Mutating a nanobody against a Tumebacillus ACT domain-containing protein

A lone tryptophan sits in a loop of the binding site, which otherwise consists largely of strands. The target is an ACT domain-containing protein from Tumebacillus, possibly just one domain of it. All structures and outcomes here are model predictions, plausible but never checked by measurement.

Target: MTHALFICCSNPVQILGPVAMSLTQEGLSMDAMTISQREELAELHLSVTGDEDAVERFRKQLQDVRGVQLATNLSTDEQGWFISSQINEVYA

Starting nanobody: QVQLQESGGGLVQAGGSLRLSCVASGRISPRNLMVWFRQAPGKERKFVAAIRGGSIEYAESVKGRFTISRDNAKNTVHLQMNSLKPEDTAVYYCHSPDGRRFVSYWGKGTQVTVSS

The two are predicted to dock like this:
């Protein structure tokens, strides 16, 4: 199952190592990642595929990494990807 | 396409309260993550509080003093700030990431000044 993770941090380079380590430890696949930096805040968007419990452990591990201000799973409120697409069409 | 507009900032004495509002216009889901950040002069923009569905998160520095809430009927997110301290002085920004589009929406910010 694919999950959309969102991470806010001060310095994205500092967390790339921990991200890779945690993905490996939990047996997760990373399908996509983007990094955006604006006004001294970096945002990482990750698309991760794997077991739901493993994804939650991964999220918690990232929340504890120095420099991470927020790590959240945007898909935990049901079917994030599908719901967001449908909602965008409805509100257009 | 999505626009966020903050309001409710101002000058307040330490110990006082303010209520910030962020109105979303355009195509934003009630289930989208809505986040408050703040940026003090010369400092990095810092996470304050987030809300999505029934889940709420706070920065440790504001727990017990700030309350985030959402009014889905009005597409509005509120930040009730109580027991304000001079260190809460900052521009407060409303923010909404869209994980499907890998983009983020930001408001223009509202100034909060807490005098001692």
């Amino acid at each position: 199952m694919t999950h959309a993770l969102f991470i806010c941090c001060s310095n994205p380079v500092q967390i790339l190592g921990p991200v890779a380590m945690s993905l490996t430890q939990e047996g997760l696949s990373m399908d996509a990642m983007t990094i955006s930096q604006r006004e001294e805040l970096a945002e990482l968007h990750l698309s991760v595929t794997g077991d739901e419990d493993a994804v939650e452990r991964f999220r918690k591990q990232l929340q504890d990494v120095r420099g991470v201000q927020l790590a959240t799973n945007l898909s935990t409120d049901e079917q994030g990807w599908f719901i967001s697409s449908q909602i965008n069409e409805v509100y257009a | 396409q999505v626009q966020l507009q903050e309001s409710g900032g101002g000058l307040v004495q330490a110990g006082g309260s303010l209520r910030l509002s962020c109105v979303a216009s355009g195509r934003i889901s009630p289930r989208n993550l809505m986040v408050w950040f703040r940026q003090a002069p010369g400092k990095e923009r810092k996470f304050v509080a987030a809300i999505r569905g029934g889940s709420i998160e706070y920065a440790e520095s504001v727990k017990g003093r700030f309350t985030i809430s959402r009014d889905n009927a009005k597409n509005t997110v509120h930040l009730q700030m109580n027991s304000l301290k001079p260190e809460d002085t900052a521009v407060y920004y409303c923010h909404s990431p869209d994980g499907r589009r890998f983009v983020s929406y930001w408001g223009k910010g509202t100034q909060v000044t807490v005098s001692s």

Numbering is sequential along each chain, not by an antibody scheme. Mutations are always in the binder, and each mutant is built on and compared with the current lead, initially the starting nanobody.

What does p.Ser29Tyr do at a CDR1 position with no steady target contact?

Result: Predicted affinity is about unchanged, and the lead stays. The mutant has no reliable pose, so the tyrosine's role is uncertain.

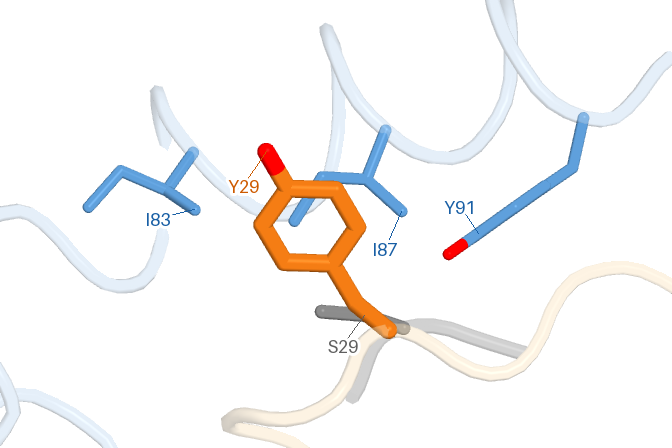
p.Ser29Tyr overlaid on the earlier pose near target Ile83, Ile87 and Tyr91, with the old side chain gray, the new orange and target residues blue. Here and below, any dashes link polar atoms that lie close in one sampled model; the text goes by what most predictions agree on, which may be fewer bonds.

Binder Leu33 packs against target Thr72 and Leu74, while Ala50 makes no steady contact. How does p.Leu33Thr/p.Ala50Val fare?

Result: The modelled interface improves, giving a new lead with a shifted pose. Thr33 keeps target Leu74 and hydrogen-bonds to Asp77, while Val50 grazes Leu70. A small polar residue may suit this loop edge, though neither mutation is isolated.

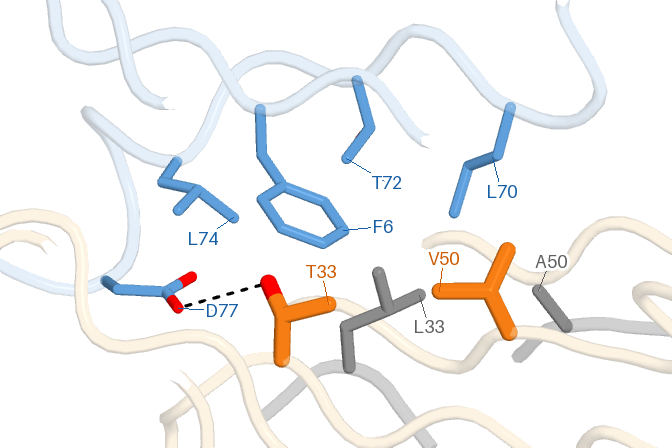
p.Leu33Thr/p.Ala50Val beside target Leu70, Thr72, Leu74 and Asp77.

What follows from p.Ile56Tyr/p.Phe102Met, where Ile56 lacks steady contacts and Phe102, in CDR3, rests on target Ala32, Thr34 and His45?

Result: Predicted affinity increases, and both mutations are kept. Tyr56 remains unengaged, but Met102 adds target Met33, Leu46 and a backbone hydrogen bond to Thr34. Its flexible chain may fit these strands better than a rigid ring.

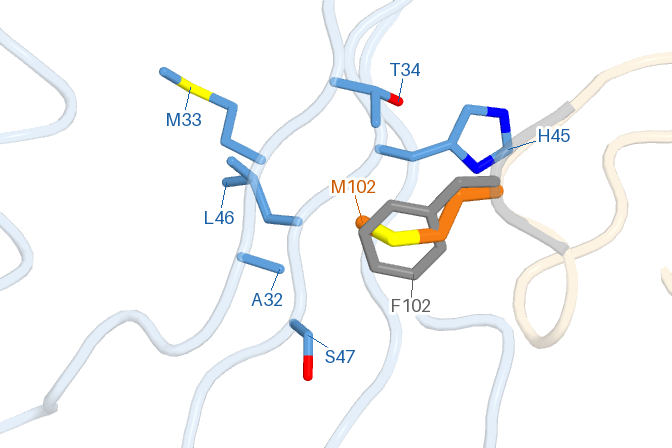
p.Phe102Met among target Ala32, Met33, Thr34, His45 and Leu46.

Binder Gly99 brushes target Ala4, His45 and Leu74, and Val103's backbone hydrogen-bonds to His45. What about p.Gly99Ile/p.Val103His?

Result: The modelled interface deteriorates sharply, leaving no dependable pose. Position 99 may lack room for a side chain, although His103 could also be responsible.

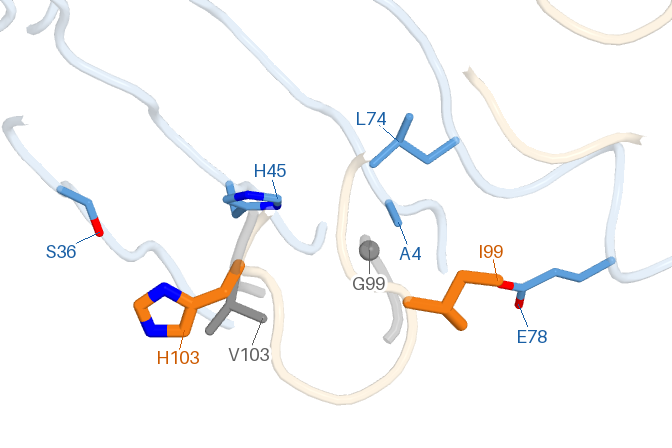
p.Gly99Ile/p.Val103His overlaid on the earlier pose near target Ala4, His45 and Leu74.

How does p.Pro97Ile/p.Val103Thr compare, given that Pro97 lies against target Phe6 and Leu74 and Val103 bonds to His45?

Result: Predicted affinity decreases. Ile97 keeps both partners, but the pose moves, Thr103 only grazes target His45, and binder His95, Met102 and Ser104 lose contacts. Proline's rigidity may help hold CDR3 in shape.

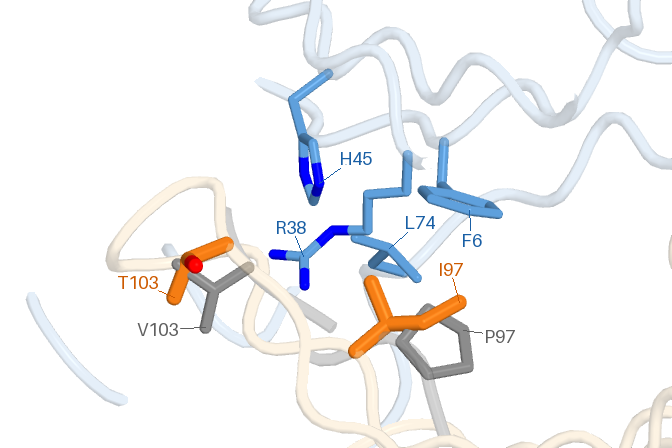
p.Pro97Ile/p.Val103Thr with target Phe6, His45 and Leu74.

In CDR2, Arg52 packs against target Asn73 and hydrogen-bonds to its backbone. What happens with p.Arg52Tyr/p.Pro97Leu, which also replaces the proline on Phe6 and Leu74?

Result: The modelled interface deteriorates. Tyr52 loses the hydrogen bond. Leu97 keeps its partners, yet binder His95 and Met102 again lose packing, consistent with a shaping role for proline.

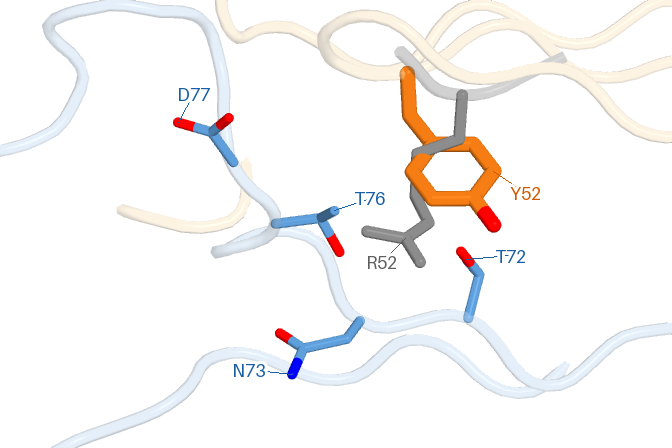
p.Arg52Tyr near target Thr72, Asn73 and Thr76.

Binder Arg31 skims target Asp77 and Trp81, while His95 touches Phe6 and hydrogen-bonds to Glu43. What does p.Arg31Trp/p.His95Trp do?

Result: Predicted affinity holds roughly level, so the lead stands. In a shifted pose, Trp95 retains both partners and adds target Cys8, while Trp31 merely skims Asp77. Lost packing by binder Thr33 and Glu44 may offset the gains.

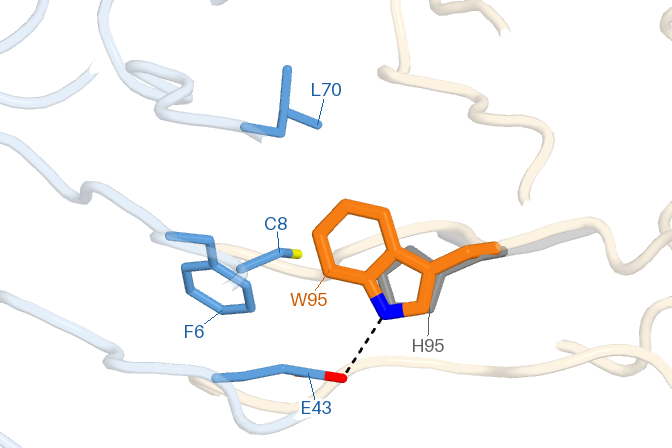
p.His95Trp with target Phe6, Cys8 and Glu43.

Binder Gly53 has no steady partner, and Gly99 lightly meets target Ala4, His45 and Leu74. How does p.Gly53Arg/p.Gly99Tyr behave?

Result: Predicted affinity decreases steeply, and no trustworthy pose emerges. Either loop may depend on glycine's small size or backbone freedom.

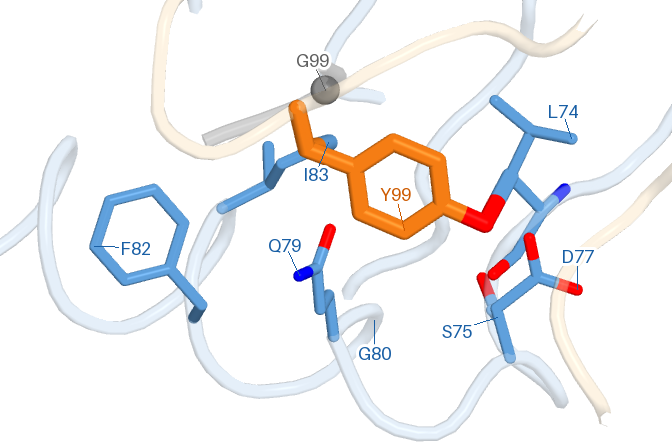
p.Gly99Tyr near target Leu74, Ser75 and Asp77.

In CDR2, Val50 grazes target Leu70, Glu57 grazes Gln63, and Ser55 and Tyr58 lack steady contacts. What comes of p.Val50Leu/p.Ser55Asp/p.Glu57Gly/p.Tyr58Ile?

Result: The modelled interface improves, and all four enter the lead. The pose shifts, with Leu50 packing against target Leu70 and Asp55 against Gln86 and Ile87. Ile58 rests on Val90 and pairs backbone to backbone with target Glu89 and Tyr91, as binder Tyr56 does with Asn88. This strand-like pairing with the target's C-terminal tail probably explains the gain, though no single mutation can be credited.

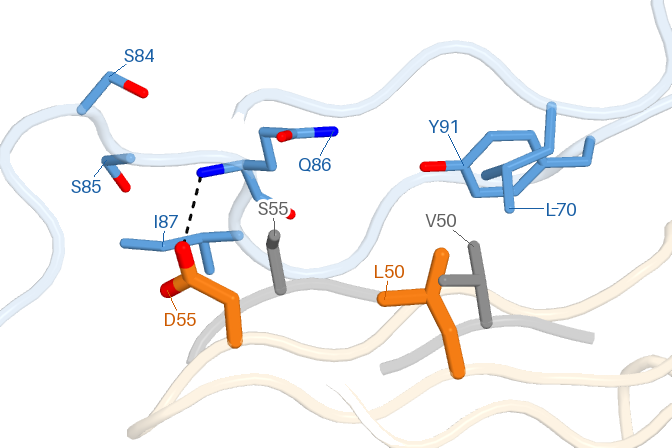
p.Val50Leu/p.Ser55Asp with target Leu70, Gln86, Ile87 and Tyr91.

Binder Arg31 now lies against target Trp81, and Tyr56 pairs with the backbone of Asn88 and Glu89. What is the effect of p.Arg31Thr/p.Tyr56Glu?

Result: A large decrease in predicted affinity. The pose moves, neither new residue holds a contact, and binder Ile58 loses its bond to target Glu89. An acid at 56 may be repelled by that glutamate.

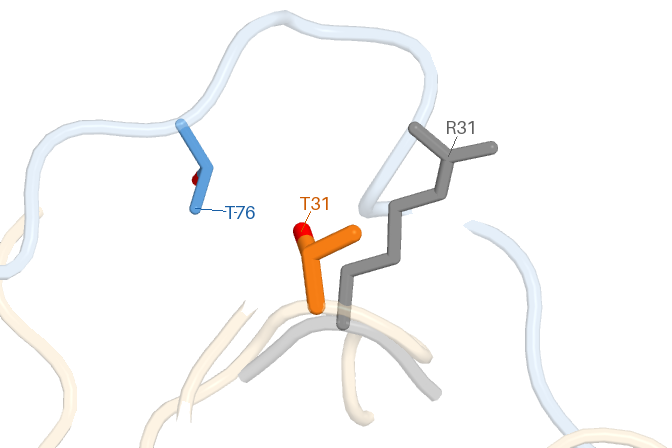
p.Arg31Thr near target Thr76, with the old binder overlaid on the new pose.

How does p.Ile58Leu/p.Asp98Glu fare, when Ile58 pairs with the tail and covers target Val90, and Asp98 brushes His45 and Leu74?

Result: The modelled interface deteriorates markedly. Leu58 keeps the backbone bonds but loses Val90, while Glu98 makes the same light contacts. Isoleucine's strand-favoring beta branch may matter, but these small contact changes hardly explain so large a drop.

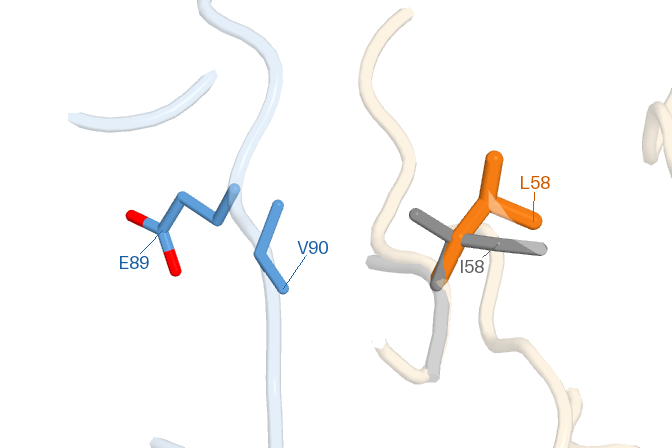
p.Ile58Leu beside target Glu89 and Val90.

What about p.Ile58Tyr/p.Arg101Tyr, replacing the isoleucine on target Val90 and an arginine without steady contacts?

Result: Predicted affinity decreases greatly. Neither tyrosine engages the target, and binder Tyr56 loses its backbone bond to Asn88. The ring at 58 probably fits poorly against the tail.

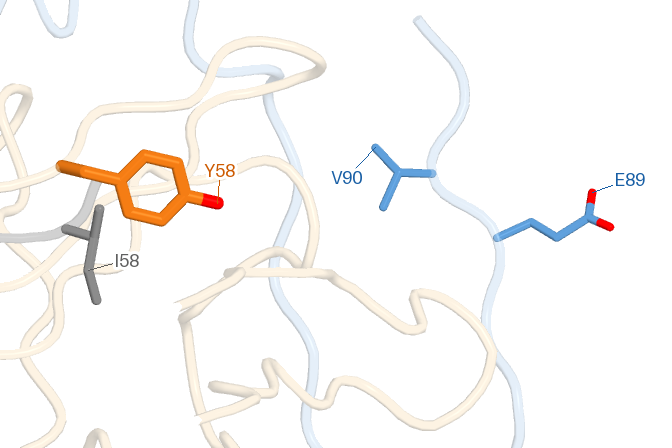
p.Ile58Tyr beside target Glu89 and Val90.

Binder Leu50 packs against target Leu70, Tyr56 and Ile58 pair with the tail, and Gly99 brushes Ala4, His45 and Leu74. What does p.Leu50Met/p.Tyr56Asp/p.Ile58Arg/p.Gly99Asn do?

Result: The modelled interface deteriorates severely, and the pose shifts. Met50 adds target Thr72 and Asn99 hydrogen-bonds to Leu74's backbone, but Asp56 and Arg58 hold no steady contacts. Losing the tail pairing likely outweighs those additions.

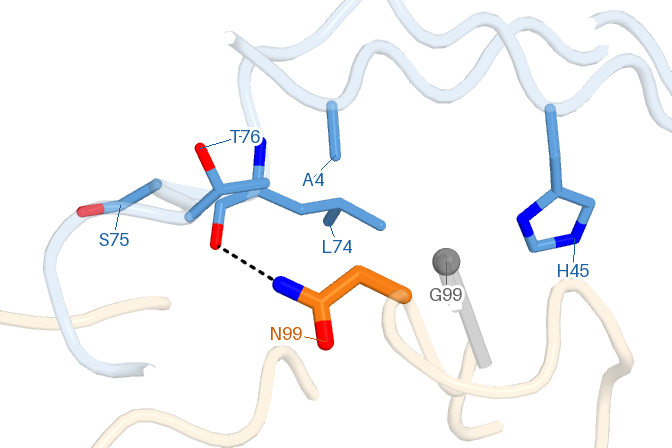
p.Gly99Asn with target Ala4, His45 and Leu74.

What happens with p.His95Ile alone, replacing the histidine that touches target Phe6 and hydrogen-bonds to Glu43?

Result: Predicted affinity increases, and Ile95 joins the lead. It makes no steady target contact, so contacts do not explain the gain. Isoleucine might instead stabilize the base of CDR3.

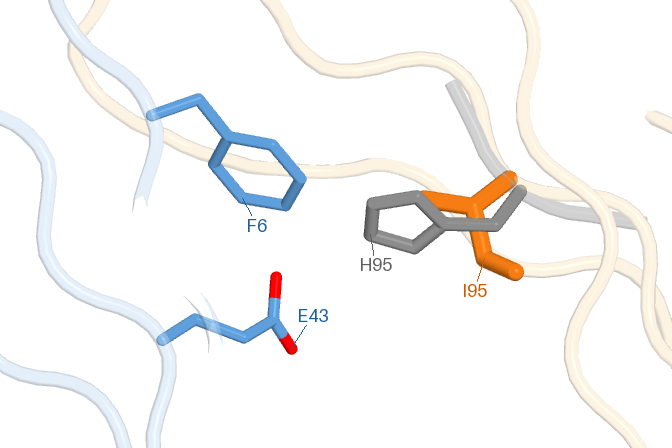
p.His95Ile near target Phe6 and Glu43.

Binder Arg31 now hydrogen-bonds to target Gly80, while Arg52 bonds to Asn73, Ser84 and Gln86 and packs against Phe82. How does p.Arg31Met/p.Arg52Ser compare?

Result: There is little change in predicted affinity, and the lead is retained. Both new residues make only glancing contacts, and binder Asp55 lets go of target Gln86 and Ile87. The arginines' bonds therefore seem dispensable.

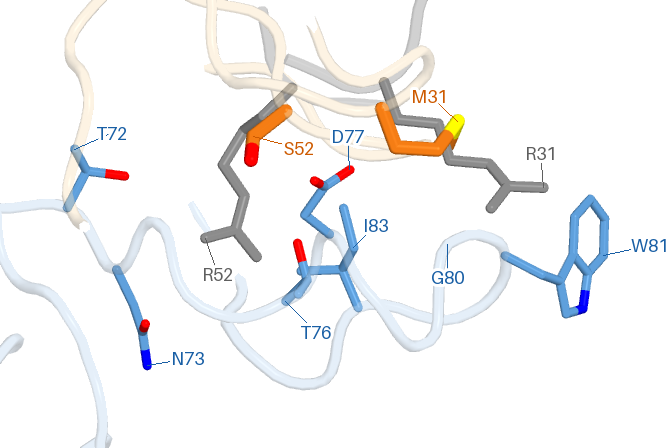
p.Arg31Met/p.Arg52Ser near target Asn73, Thr76, Gly80 and Ile83.

What follows from p.Arg52Phe/p.Gly57Trp, replacing that same Arg52 and a glycine that grazes target Glu89?

Result: The modelled interface deteriorates badly. In a shifted pose, Phe52 meets target Asp77, Trp57 finds no steady partner, and binder Phe47 and Leu50 lose Tyr91. Since Ser52 is tolerated, ring bulk at either position is a likelier cause than the lost arginine bonds.

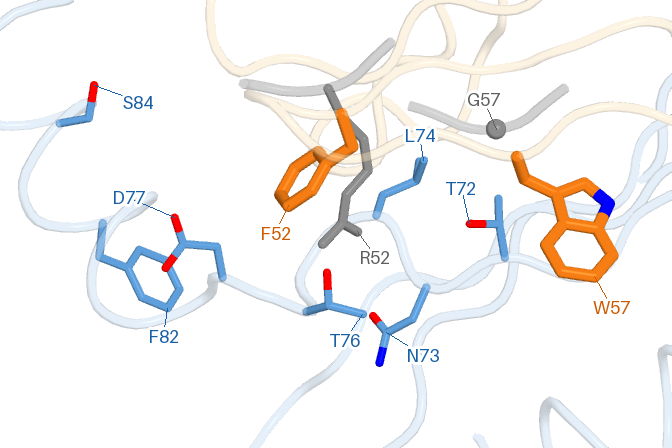
p.Arg52Phe/p.Gly57Trp near target Asn73, Asp77, Phe82 and Ser84.

Binder Arg52 bonds to target Asn73, Ser84 and Gln86, Ile58 pairs with the tail, and Pro97 and Asp98 both meet Leu74. What does p.Arg52Tyr/p.Ile58Tyr/p.Pro97Ser/p.Asp98Thr do?

Result: Predicted affinity decreases sharply, with no credible pose. All four positions also feature in earlier setbacks, so the cause cannot be assigned.

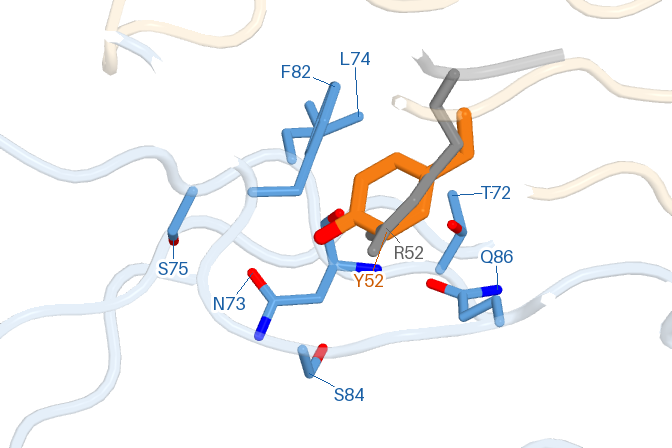
p.Arg52Tyr overlaid on the earlier pose near target Asn73, Phe82, Ser84 and Gln86.

The best design carries p.Leu33Thr/p.Ala50Leu/p.Ser55Asp/p.Ile56Tyr/p.Glu57Gly/p.Tyr58Ile/p.His95Ile/p.Phe102Met. Its interface is confidently modelled, and its predicted affinity is far above the starting nanobody's.

Final nanobody: QVQLQESGGGLVQAGGSLRLSCVASGRISPRNTMVWFRQAPGKERKFVALIRGGDYGIAESVKGRFTISRDNAKNTVHLQMNSLKPEDTAVYYCISPDGRRMVSYWGKGTQVTVSS

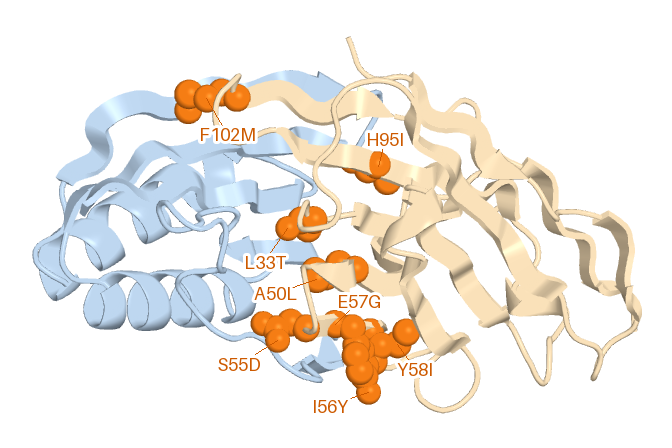
The final complex, with the target pale blue, the binder pale orange and changed side chains as orange spheres.

The predictions favor a binder that holds both the target's strands and its tail. In CDR2, they favor Tyr56 and Ile58 pairing with target Asn88, Glu89 and Tyr91, with the branched isoleucine on Val90, small Gly57 between them and Asp55 beside Gln86. Hydrophobic binder Phe47 and Leu50 cover target Leu70 and Tyr91, and small Thr33 meets Leu74. In CDR3, they favor Ile95, rigid Pro97 on target Phe6 and Leu74, flexible Met102 across Ala32 to Thr34, His45 and Leu46, and Val103's backbone bond to His45. Framework Phe37 and Trp106 cover target Leu41.

The predictions argue against aromatic rings at binder position 52, acids at 56, and replacing Ile58, Pro97, Asp98 or Gly99, although each warning comes from mutants with several mutations.